Interviewer: The target is the DNA-binding transcriptional repressor AcrR from Chitinibacteraceae: MARMNSQSRSSQTRQALLDAARQLLIEQGYARLAETRVCDRAGVSRGALRYHFPEGLLDLLPALLDELIDIEGGKIDPAGLFNPRERMYLALYGLAHAQGQTDSLAVLELWMAARGDERLAERLNPIMDSADRRIFGFAPDAPFEPDLLAWRLMLHGASLHVFSLDYDRAKLTAALQWVLKQWPMPESLQQKLAARRAEATASASSESTPNTADAG

The starting design is a 92-residue minibinder: MTKEEYEEMIEELREINSNLQEILVELGKLLSDEQLEQLGDMRNTAEYLEYRLKKAKEEGDEEFEEAFDELEEKYEEFVDEIEEELEEEEEE

Computed backbone of the complex, before any changes:
């Protein structure tokens, strides 16, 4: 009698379902997302999906959003060097240079989907509420700063523009580059990037431990 | 995989992403649309692999190891390309 290692295969199956949903959101958007399409892409049965996500997409999509937020935070600040203002600048800079479009689209698709589905919204909203802290490093009691809210509104607007009937990537890039000329890179960020380059070439530095990651 | 090997892979993935971020910030205006797409894909891959190592405790997965090796190769080729372009500008 052949024994199956169901626990190892089970863990791989769960991740394959998450990867498939992420790919489909990026490629085709939320409107075409369905359990059958996710299962087909992942190469598994609908029963396997329901084992891992008993309520189907209502369980799967919150898990995916949680993963996307963790990945975005790590991408913006891979070495844990930057404070919230620096991270927001880098996020806008990335969009201005067409960097990170695919993951932004997946998060945006989920955000818009929640508006039309109260059950999905109940599952996604707590995760969305955590995004400022997990992506940008804001402390729970961080004081309100109007310019950081303005930057976040711009990030949201830039991300949403891809749905405009007149969307043009080159025009979006030019508009964001114009914004960046008005709101230049924080001097502290310039210094941190210069220090990182010096350490890479000189190799004399004993500390590349930027602990400002928890300053937010 | 040993604890040391796991920690080394995490650090290498972070270093790749950090260096690509620096290239984007310093040279992004000079990169072609194709180079920007390649840079973005590599950064997404590096962060995904780091997430998998930290969250799922991936150990010796053949698919993970192949993805990691592929990322390293693409990264090295990209950096070499950028360095050649910078040398060409200096010589002219």
């Amino acid at each position: 009698m052949a024994r199956m290692n169901s626990q190892s295969r089970s863990s791989q199956t769960r991740q394959a379902l998450l990867d498939a949903a992420r790919q489909l959101l990026i490629e085709q958007g939320y409107a075409r997302l369905a359990e059958t399409r996710v299962c087909d892409r992942a190469g598994v049965s609908r029963g396997a999906l329901r084992y891992h996500f008993p309520e189907g997409l209502l369980d799967l999509l919150p898990a995916l959003l949680d993963e996307l937020i963790d990945i975005e935070g790590g991408k913006i600040d891979p070495a844990g060097l930057f404070n919230p203002r620096e991270r927001m600048y880098l996020a806008l800079y990335g969009l201005a240079h067409a960097q990170g479009q695919t993951d932004s689209l997946a998060v945006l698709e989920l955000w818009m989907a929640a508006r039309g589905d109260e059950r999905l919204a109940e599952r996604l909203n707590p995760i969305m509420d955590s995004a400022d802290r997990r992506i940008f490093g804001f402390a729970p009691d961080a004081p309100f700063e109007p310019d950081l809210l303005a930057w976040r509104l711009m990030l949201h607007g830039a991300s949403l523009h891809v749905f405009s009937l007149d969307y043009d990537r080159a025009k979006l890039t030019a508009a964001l580059q114009w914004v960046l000329k008005q709101w230049p890179m924080p001097e502290s960020l310039q210094q941190k990037l210069a220090a990182r380059r010096a350490e890479a070439t000189a190799s004399a530095s004993s500390e590349s431990t930027p602990n400002t990651a928890d300053a937010g | 995989m040993t604890k040391e090997e796991y920690e080394e892979m995490i650090e290498e993935l972070r270093e790749i992403n950090s260096n690509l971020q620096e290239i984007l910030v310093e040279l992004g205006k000079l990169l072609s649309d194709e180079q920007l797409e390649q840079l973005g894909d590599m950064r997404n891959t590096a962060e995904y692999l780091e997430y998998r190592l930290k969250k799922a405790k991936e150990e010796g997965d053949e698919e993970f190891e192949e993805a990691f090796d592929e990322l390293e190769e693409k990264y090295e080729e990209f950096v070499d390309e950028i360095e050649e372009e910078l040398e060409e500008e200096e010589e002219e």

Where do they meet?

Designer: Binder helix 1 lies against target P78, Y93, L193, R196 and R197. Helix 2 meets target H97 and Q99, the stretch from E67 to K75, and Q15 and D19. None of these binders has been made or assayed, so every structure and binding outcome here is a prediction. Each candidate carries mutations to the best binder so far, called the reference.

Interviewer: What happens with L24→Y and R43→K?

Designer: Binder L24 rests against target Y93, H97 and Q99, while binder R43 hydrogen-bonds to the backbone of target K75. The candidate is far less likely to bind, by the model. No reliable complex emerges. Tyrosine may be too bulky, or lysine a poor substitute for arginine's branched tip, but their effects cannot be separated.

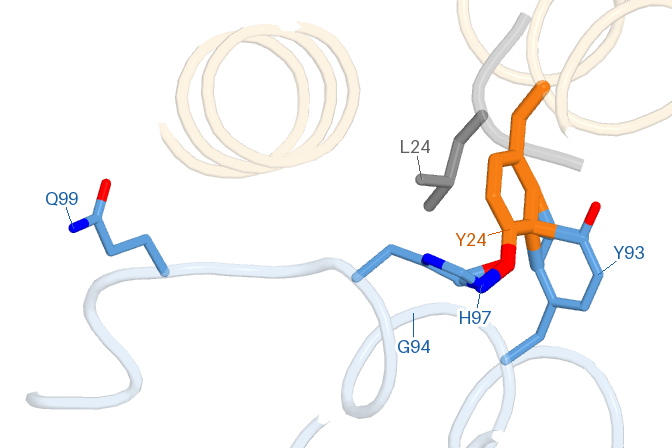
L24→Y beside target Y93, G94, H97 and Q99, with the old side chain gray, the new one orange and target residues blue. In every panel, a dashed line is a polar contact in that particular model; the discussion ignores those that don't recur across predictions.

Interviewer: And L24→M with E26→A?

Designer: This replaces the same leucine, plus a glutamate that only grazes target R197. In silico it ties with the reference, which stays. Methionine sits against target Y93 and G94, and binder Q21 gains a hydrogen bond to target R196. A flexible hydrophobic chain seems tolerable at 24.

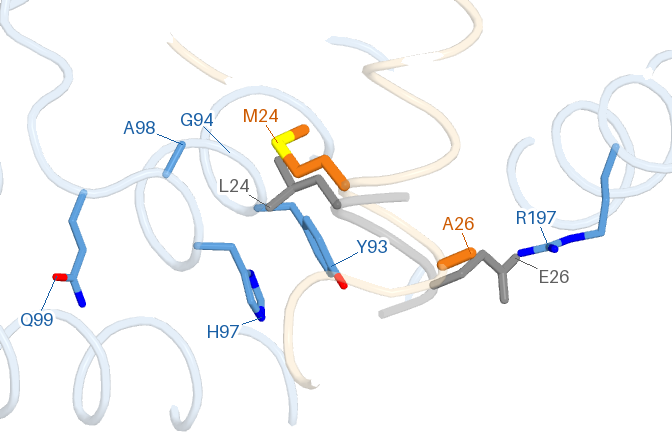
L24→M and E26→A, with target Y93, G94, H97 and R197.

Interviewer: How about N44→S and E62→D?

Designer: Binder N44, on helix 2, hydrogen-bonds to target K75, while E62, on helix 3, has no lasting contact. This candidate outperforms the reference in silico, so both mutations carry forward. Serine keeps the bond and aspartate stays unengaged. The smaller serine may make that bond more comfortably, though the contacts don't explain the gain.

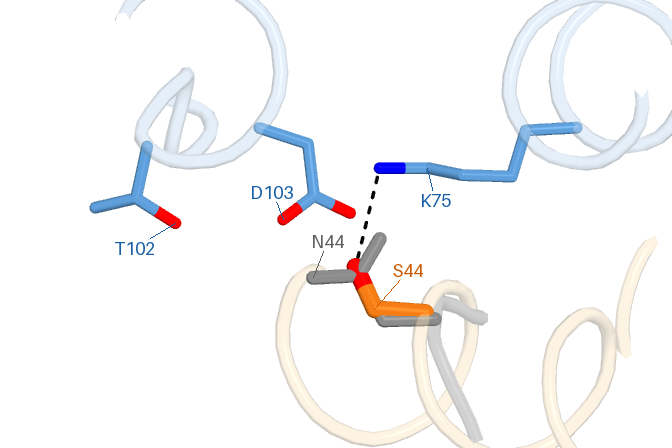
N44→S near target K75, T102 and D103.

Interviewer: What do E22→D, V25→S and D61→N do?

Designer: On helix 1, E22 leans on target R196, and V25 on target Y93 and L193. Binder D61, in a loop, brushes target S8. The candidate underperforms badly in silico, with no dependable placement. One plausible cause is putting a small polar serine against a hydrophobic patch.

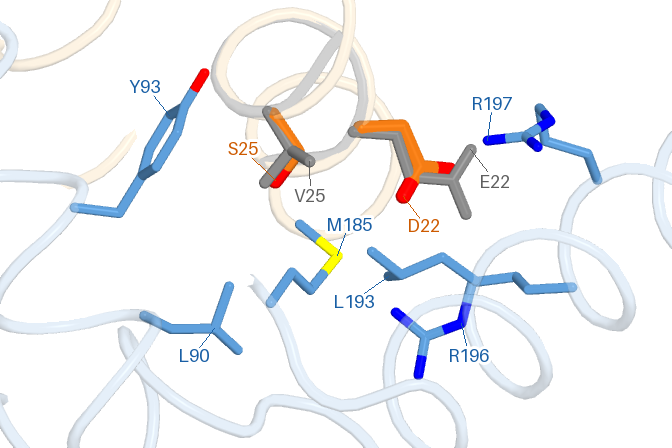
V25→S and E22→D laid onto the reference pose, near target Y93, L193, R196 and R197.

Interviewer: And Q21→S, E22→L and Y51→N?

Designer: Binder Q21 hydrogen-bonds to the backbone of target I76, E22 meets target R196, and Y51 covers target E67, D70 and I71. By the model, binding becomes much less likely. Serine and asparagine hardly reach the target, although leucine contacts target R196 and R197. Hydrogen bonds appear elsewhere, but binder K55 loses its salt bridge to target D66. Shortening two well-seated side chains probably costs the most.

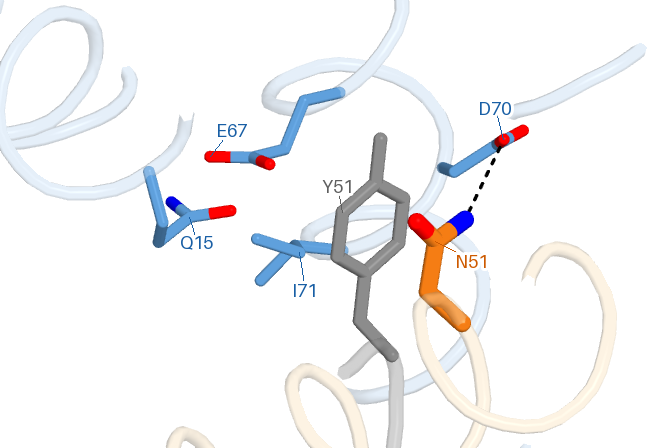
Y51→N with target Q15, E67, D70 and I71.

Interviewer: What about N17→V with D61→N?

Designer: Binder N17 hydrogen-bonds to the backbone of target G74 and touches target P78, while D61 skims target S8. This underperforms by a wide margin in silico and yields no trustworthy pose. Valine's side chain cannot make that bond, which may matter, but D61→N is also a suspect, having appeared in an earlier large loss.

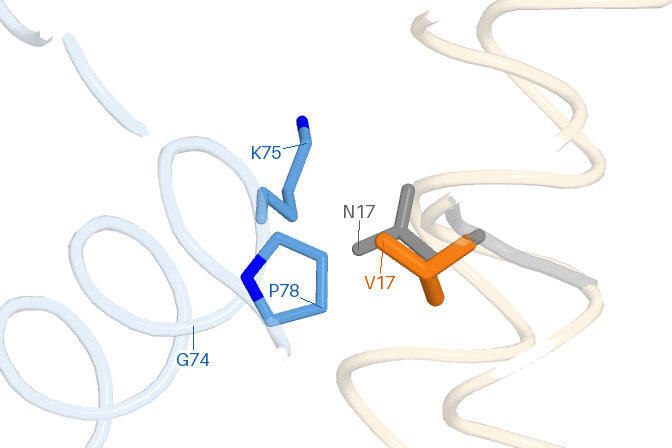
N17→V laid onto the reference pose, beside target G74, K75 and P78.

Interviewer: How do N19→F and Y48→R fare?

Designer: Binder N19 has no stable contact, whereas Y48 lies on target Q15 and hydrogen-bonds to target D19. The candidate is more likely to bind, by the model, and becomes the reference. Phenylalanine stays unengaged. Arginine settles against target I71, though near the like charge of target R22. These local contacts hardly explain the gain, which may come from elsewhere: binder Q21 and R43 add hydrogen bonds to target R196 and Q99, respectively.

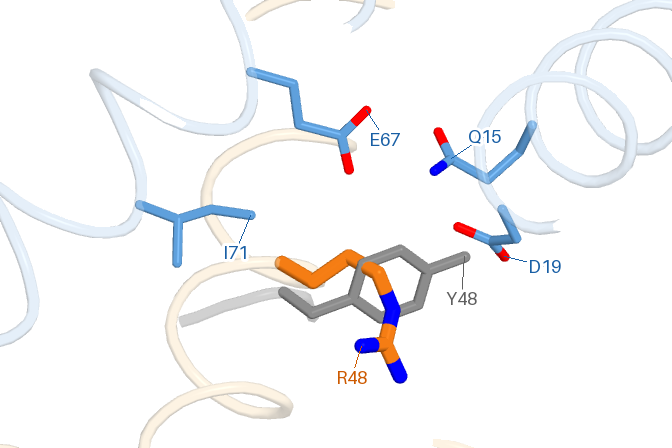
Y48→R among target Q15, D19, E67 and I71.

Interviewer: What follows from G40→D and E66→D?

Designer: The backbone of binder G40 hydrogen-bonds to target Q99, and binder E66 has no regular partner. The pair underperforms in silico. The aspartate at 40 forms a salt bridge with target K75, but the backbone bonds from binder 36 and 40 to target Q99 disappear. Glycine probably permits a close approach worth more than the new charge pair.

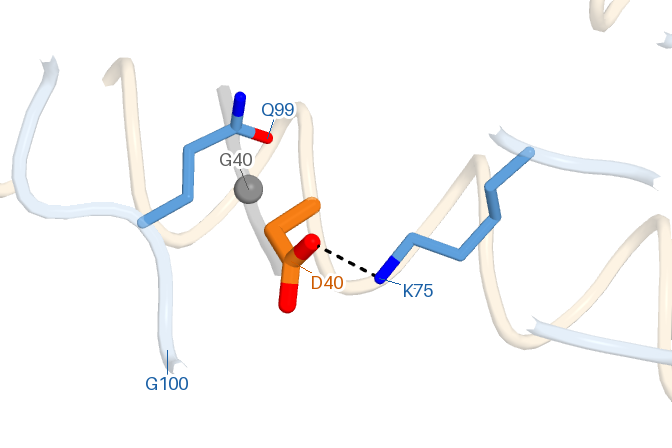
G40→D beside target K75, Q99 and G100.

Interviewer: And S18→A, K29→E and E63→D?

Designer: Binder S18 touches target R196, K29 grazes target H97, and E63 rests on target Q12. By the model, this is about as likely to bind as the reference, which is kept. Positions 18 and 29 hold their contacts, and the new aspartate hydrogen-bonds to target S8 and Q12. Binder E58 leaves target S11, so small changes may cancel.

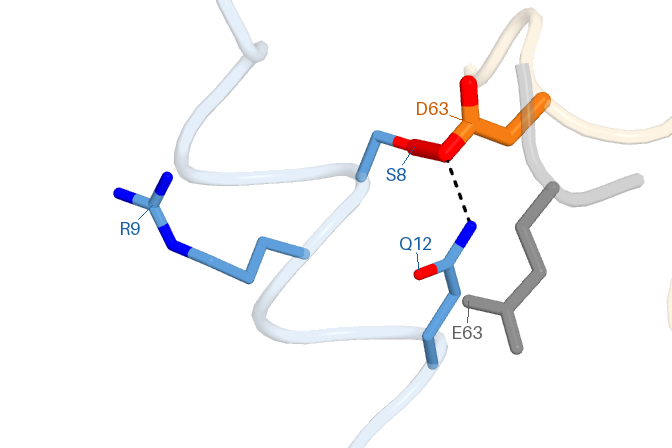
E63→D near target S8, R9 and Q12, with the old binder laid onto the new pose.

Interviewer: What about L24→I, K29→F and R43→E?

Designer: Binder L24 sits among target Y93, H97 and Q99, with K29 at the edge of that patch. Binder R43 bonds to target Q99 and the K75 backbone. The candidate heavily underperforms in silico, and no convincing complex forms. Isoleucine branches nearer the backbone and may fit poorly, while glutamate cannot donate arginine's hydrogen bonds.

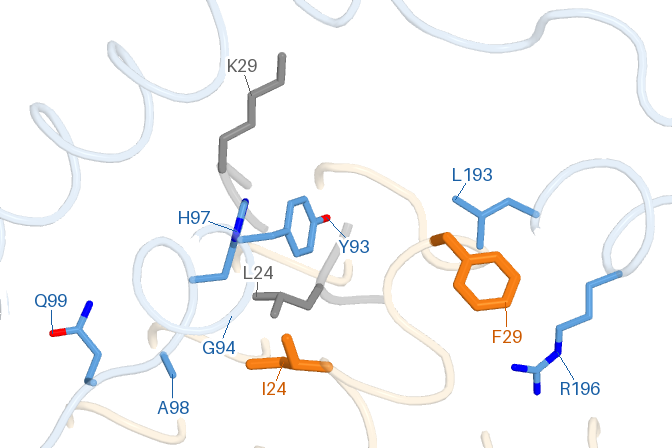
L24→I and K29→F, with target Y93, H97, Q99 and L193.

Interviewer: Suppose the mutations are L24→N, K29→W and E58→L.

Designer: Those same two helix 1 positions change, along with loop residue E58, which touches target S11. Binding is far less likely, by the model. Asparagine retains target Y93, tryptophan makes only glancing contacts, and leucine still meets target S11. The binder shifts, gaining a salt bridge to target D103 but losing one to target R196 and both backbone bonds to target Q99. A polar residue at 24 may seat the helices poorly.

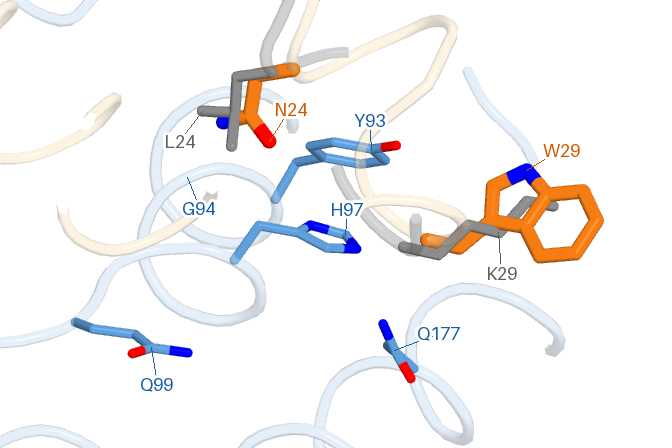
L24→N and K29→W, with target Y93, H97, Q99 and Q177.

Interviewer: How does E47→R with R52→H compare?

Designer: On helix 2, E47 lies across target I71, G74 and K75, and R52 touches target Q15. The candidate comes out level in silico and is not kept. Arginine makes a salt bridge with target D70, and histidine hydrogen-bonds to target Q15. Binder G40 loses its bond to target Q99, perhaps offsetting those additions.

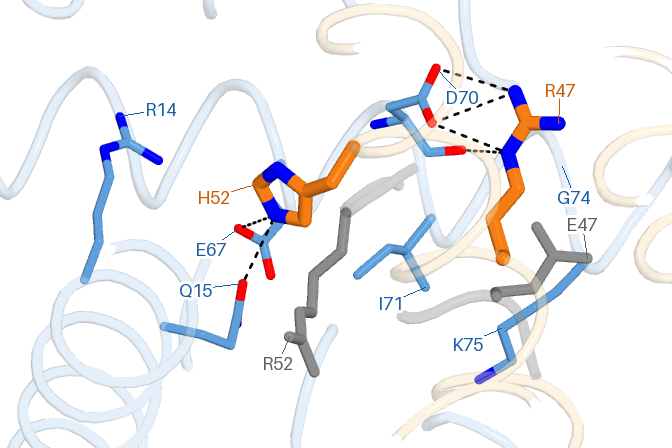
E47→R and R52→H, with target Q15, D70, I71 and G74.

Interviewer: And L24→Y paired with L39→F?

Designer: Binder L24 occupies its patch by target Y93, while L39 just reaches target Q99. By the model, the candidate is much less likely to bind, and its placement is uncertain. Both candidates with tyrosine at 24 fare this way, suggesting crowding, though neither has that mutation alone.

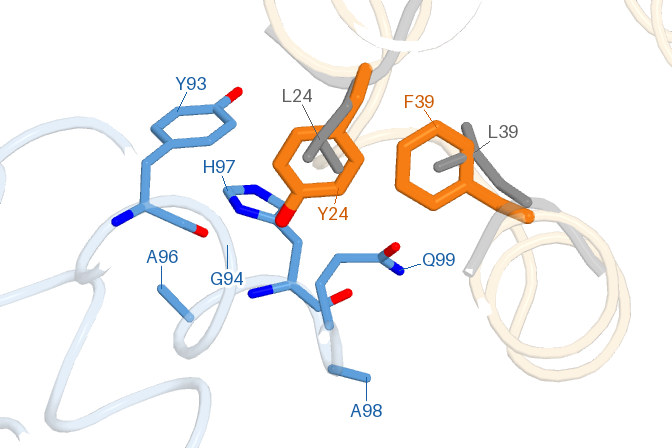
L24→Y and L39→F laid onto the reference pose, near target Y93, H97 and Q99.

Interviewer: What comes of L36→H and R52→V?

Designer: Binder L36 presses on target H97 and bonds through its backbone to target Q99. Binder R52 meets target Q15. In silico, this underperforms the reference. Histidine keeps the H97 contact, while valine scarcely reaches Q15. Binder positions 24, 36, 40 and 43 all lose their hold on target Q99, which is the likeliest explanation.

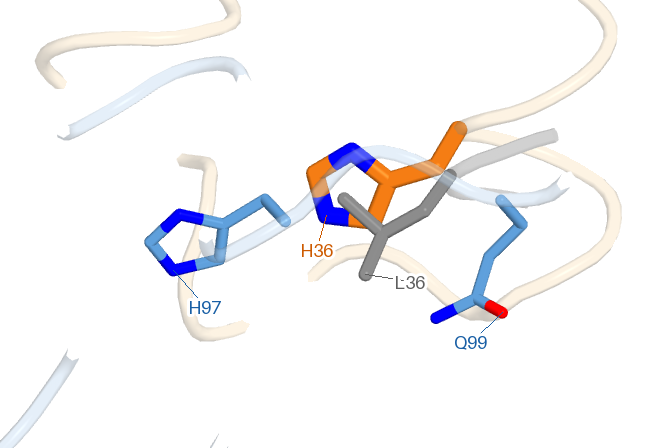
L36→H beside target H97 and Q99.

Interviewer: What about N17→T and V25→Y?

Designer: In this reference, binder N17 touches target P78, and V25 offers only a backbone bond to target Y93. The candidate is less likely to bind, by the model. Both contacts survive, and tyrosine adds target M185 and L193. However, binder S18 and E22 lose packing against target R196 and R197, so the large ring may be nudging helix 1 away.

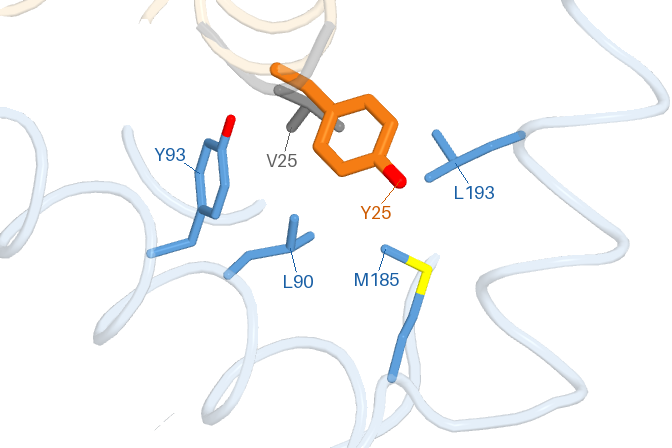
V25→Y among target L90, Y93, M185 and L193.

Interviewer: And V25→L, D33→T and E58→N?

Designer: Binder V25 has that backbone bond, D33 forms a salt bridge with target R169, and E58 touches target S11. The candidate outperforms in silico, and all three mutations enter the reference. Leucine nestles against target L90, Y93 and L193, and binder N17 gains a bond to the target K75 backbone. Positions 33 and 58 lose their contacts. Leucine plausibly fills the hydrophobic patch without tyrosine's bulk, although its contribution is not isolated.

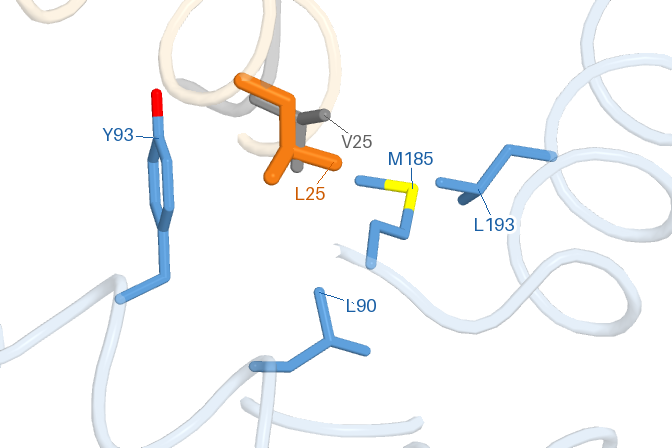
V25→L among target L90, Y93, M185 and L193.

Interviewer: How do E22→Q, L36→T and R43→K turn out?

Designer: Binder E22 forms salt bridges with target R196 and R197, L36 engages target H97 and Q99, and R43 links target K75 and Q99. This greatly underperforms in silico. Glutamine has just a hydrogen bond to R196, threonine keeps only H97, and lysine merely grazes K75. Weakening the polar attachments of both helices together probably accounts for it.

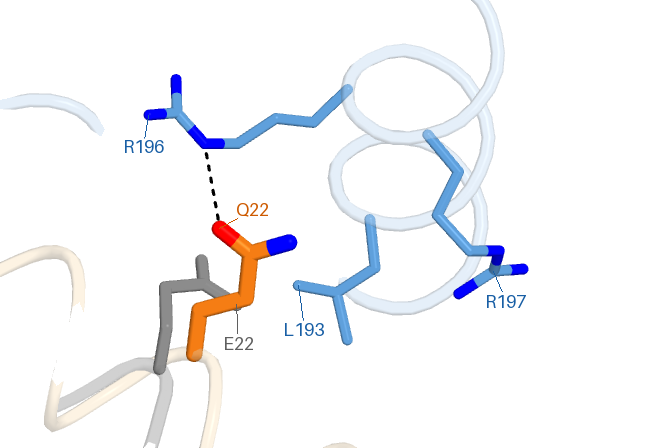
E22→Q near target L193, R196 and R197.

Interviewer: And R43→M with E47→Q?

Designer: Binder R43 makes those same hydrogen bonds, and E47 lies over target I71, G74 and K75. By the model, binding is less likely. Glutamine keeps that packing and adds a bond to the target G74 backbone, but methionine loses arginine's bonds, and binder N17 lets go of the target backbone. Methionine has length but no side-chain donor, which is probably what this position needs.

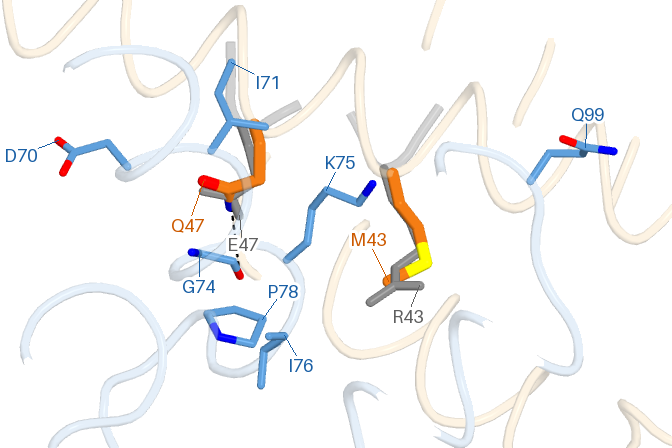
E47→Q and R43→M, with target I71, G74, K75 and Q99.

Interviewer: Which design is best overall?

Designer: The one carrying N19→F, V25→L, D33→T, N44→S, Y48→R, E58→N and E62→D. It is far more likely to bind than the starting design, by the model, and its interface is predicted with confidence: MTKEEYEEMIEELREINSFLQEILLELGKLLSTEQLEQLGDMRSTAERLEYRLKKAKNEGDDEFEEAFDELEEKYEEFVDEIEEELEEEEEE

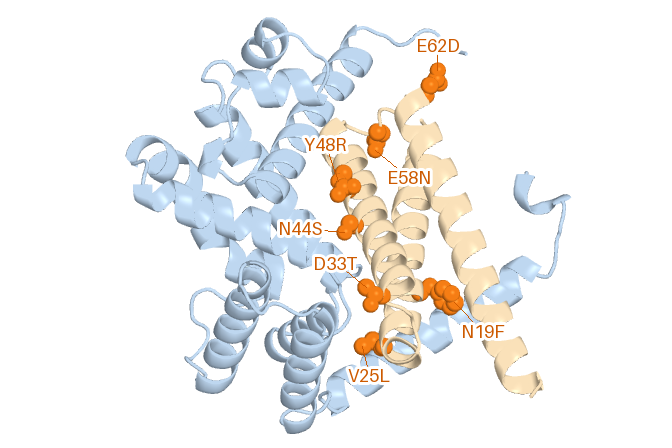
The final complex, with the target pale blue, the binder pale orange and side chains that differ from the start as orange spheres.

Interviewer: So what does this target want from a binder?

Designer: On helix 1, the predictions favor medium-sized hydrophobic side chains around target Y93: leucine or methionine at 24, and leucine at 25. They also favor amides at 17 and 21 to bond with the target backbone, and glutamate at 22 facing target R196 and R197.

On helix 2, they favor leucine at 36, glycine at 40 and arginine at 43, which together hold target Q99, with a small hydrogen-bonding residue at 44 and tyrosine at 51. Binder positions 18, 26, 47 and 63 appear more forgiving.

Because the mutations come in groups, these preferences are inferences. The predictions argue against tyrosine or small polar residues at 24 and 25, against shortening 21 and 51, and against replacing R43. They also give no reward for a new salt bridge that comes at the expense of the hydrogen bonds to target Q99.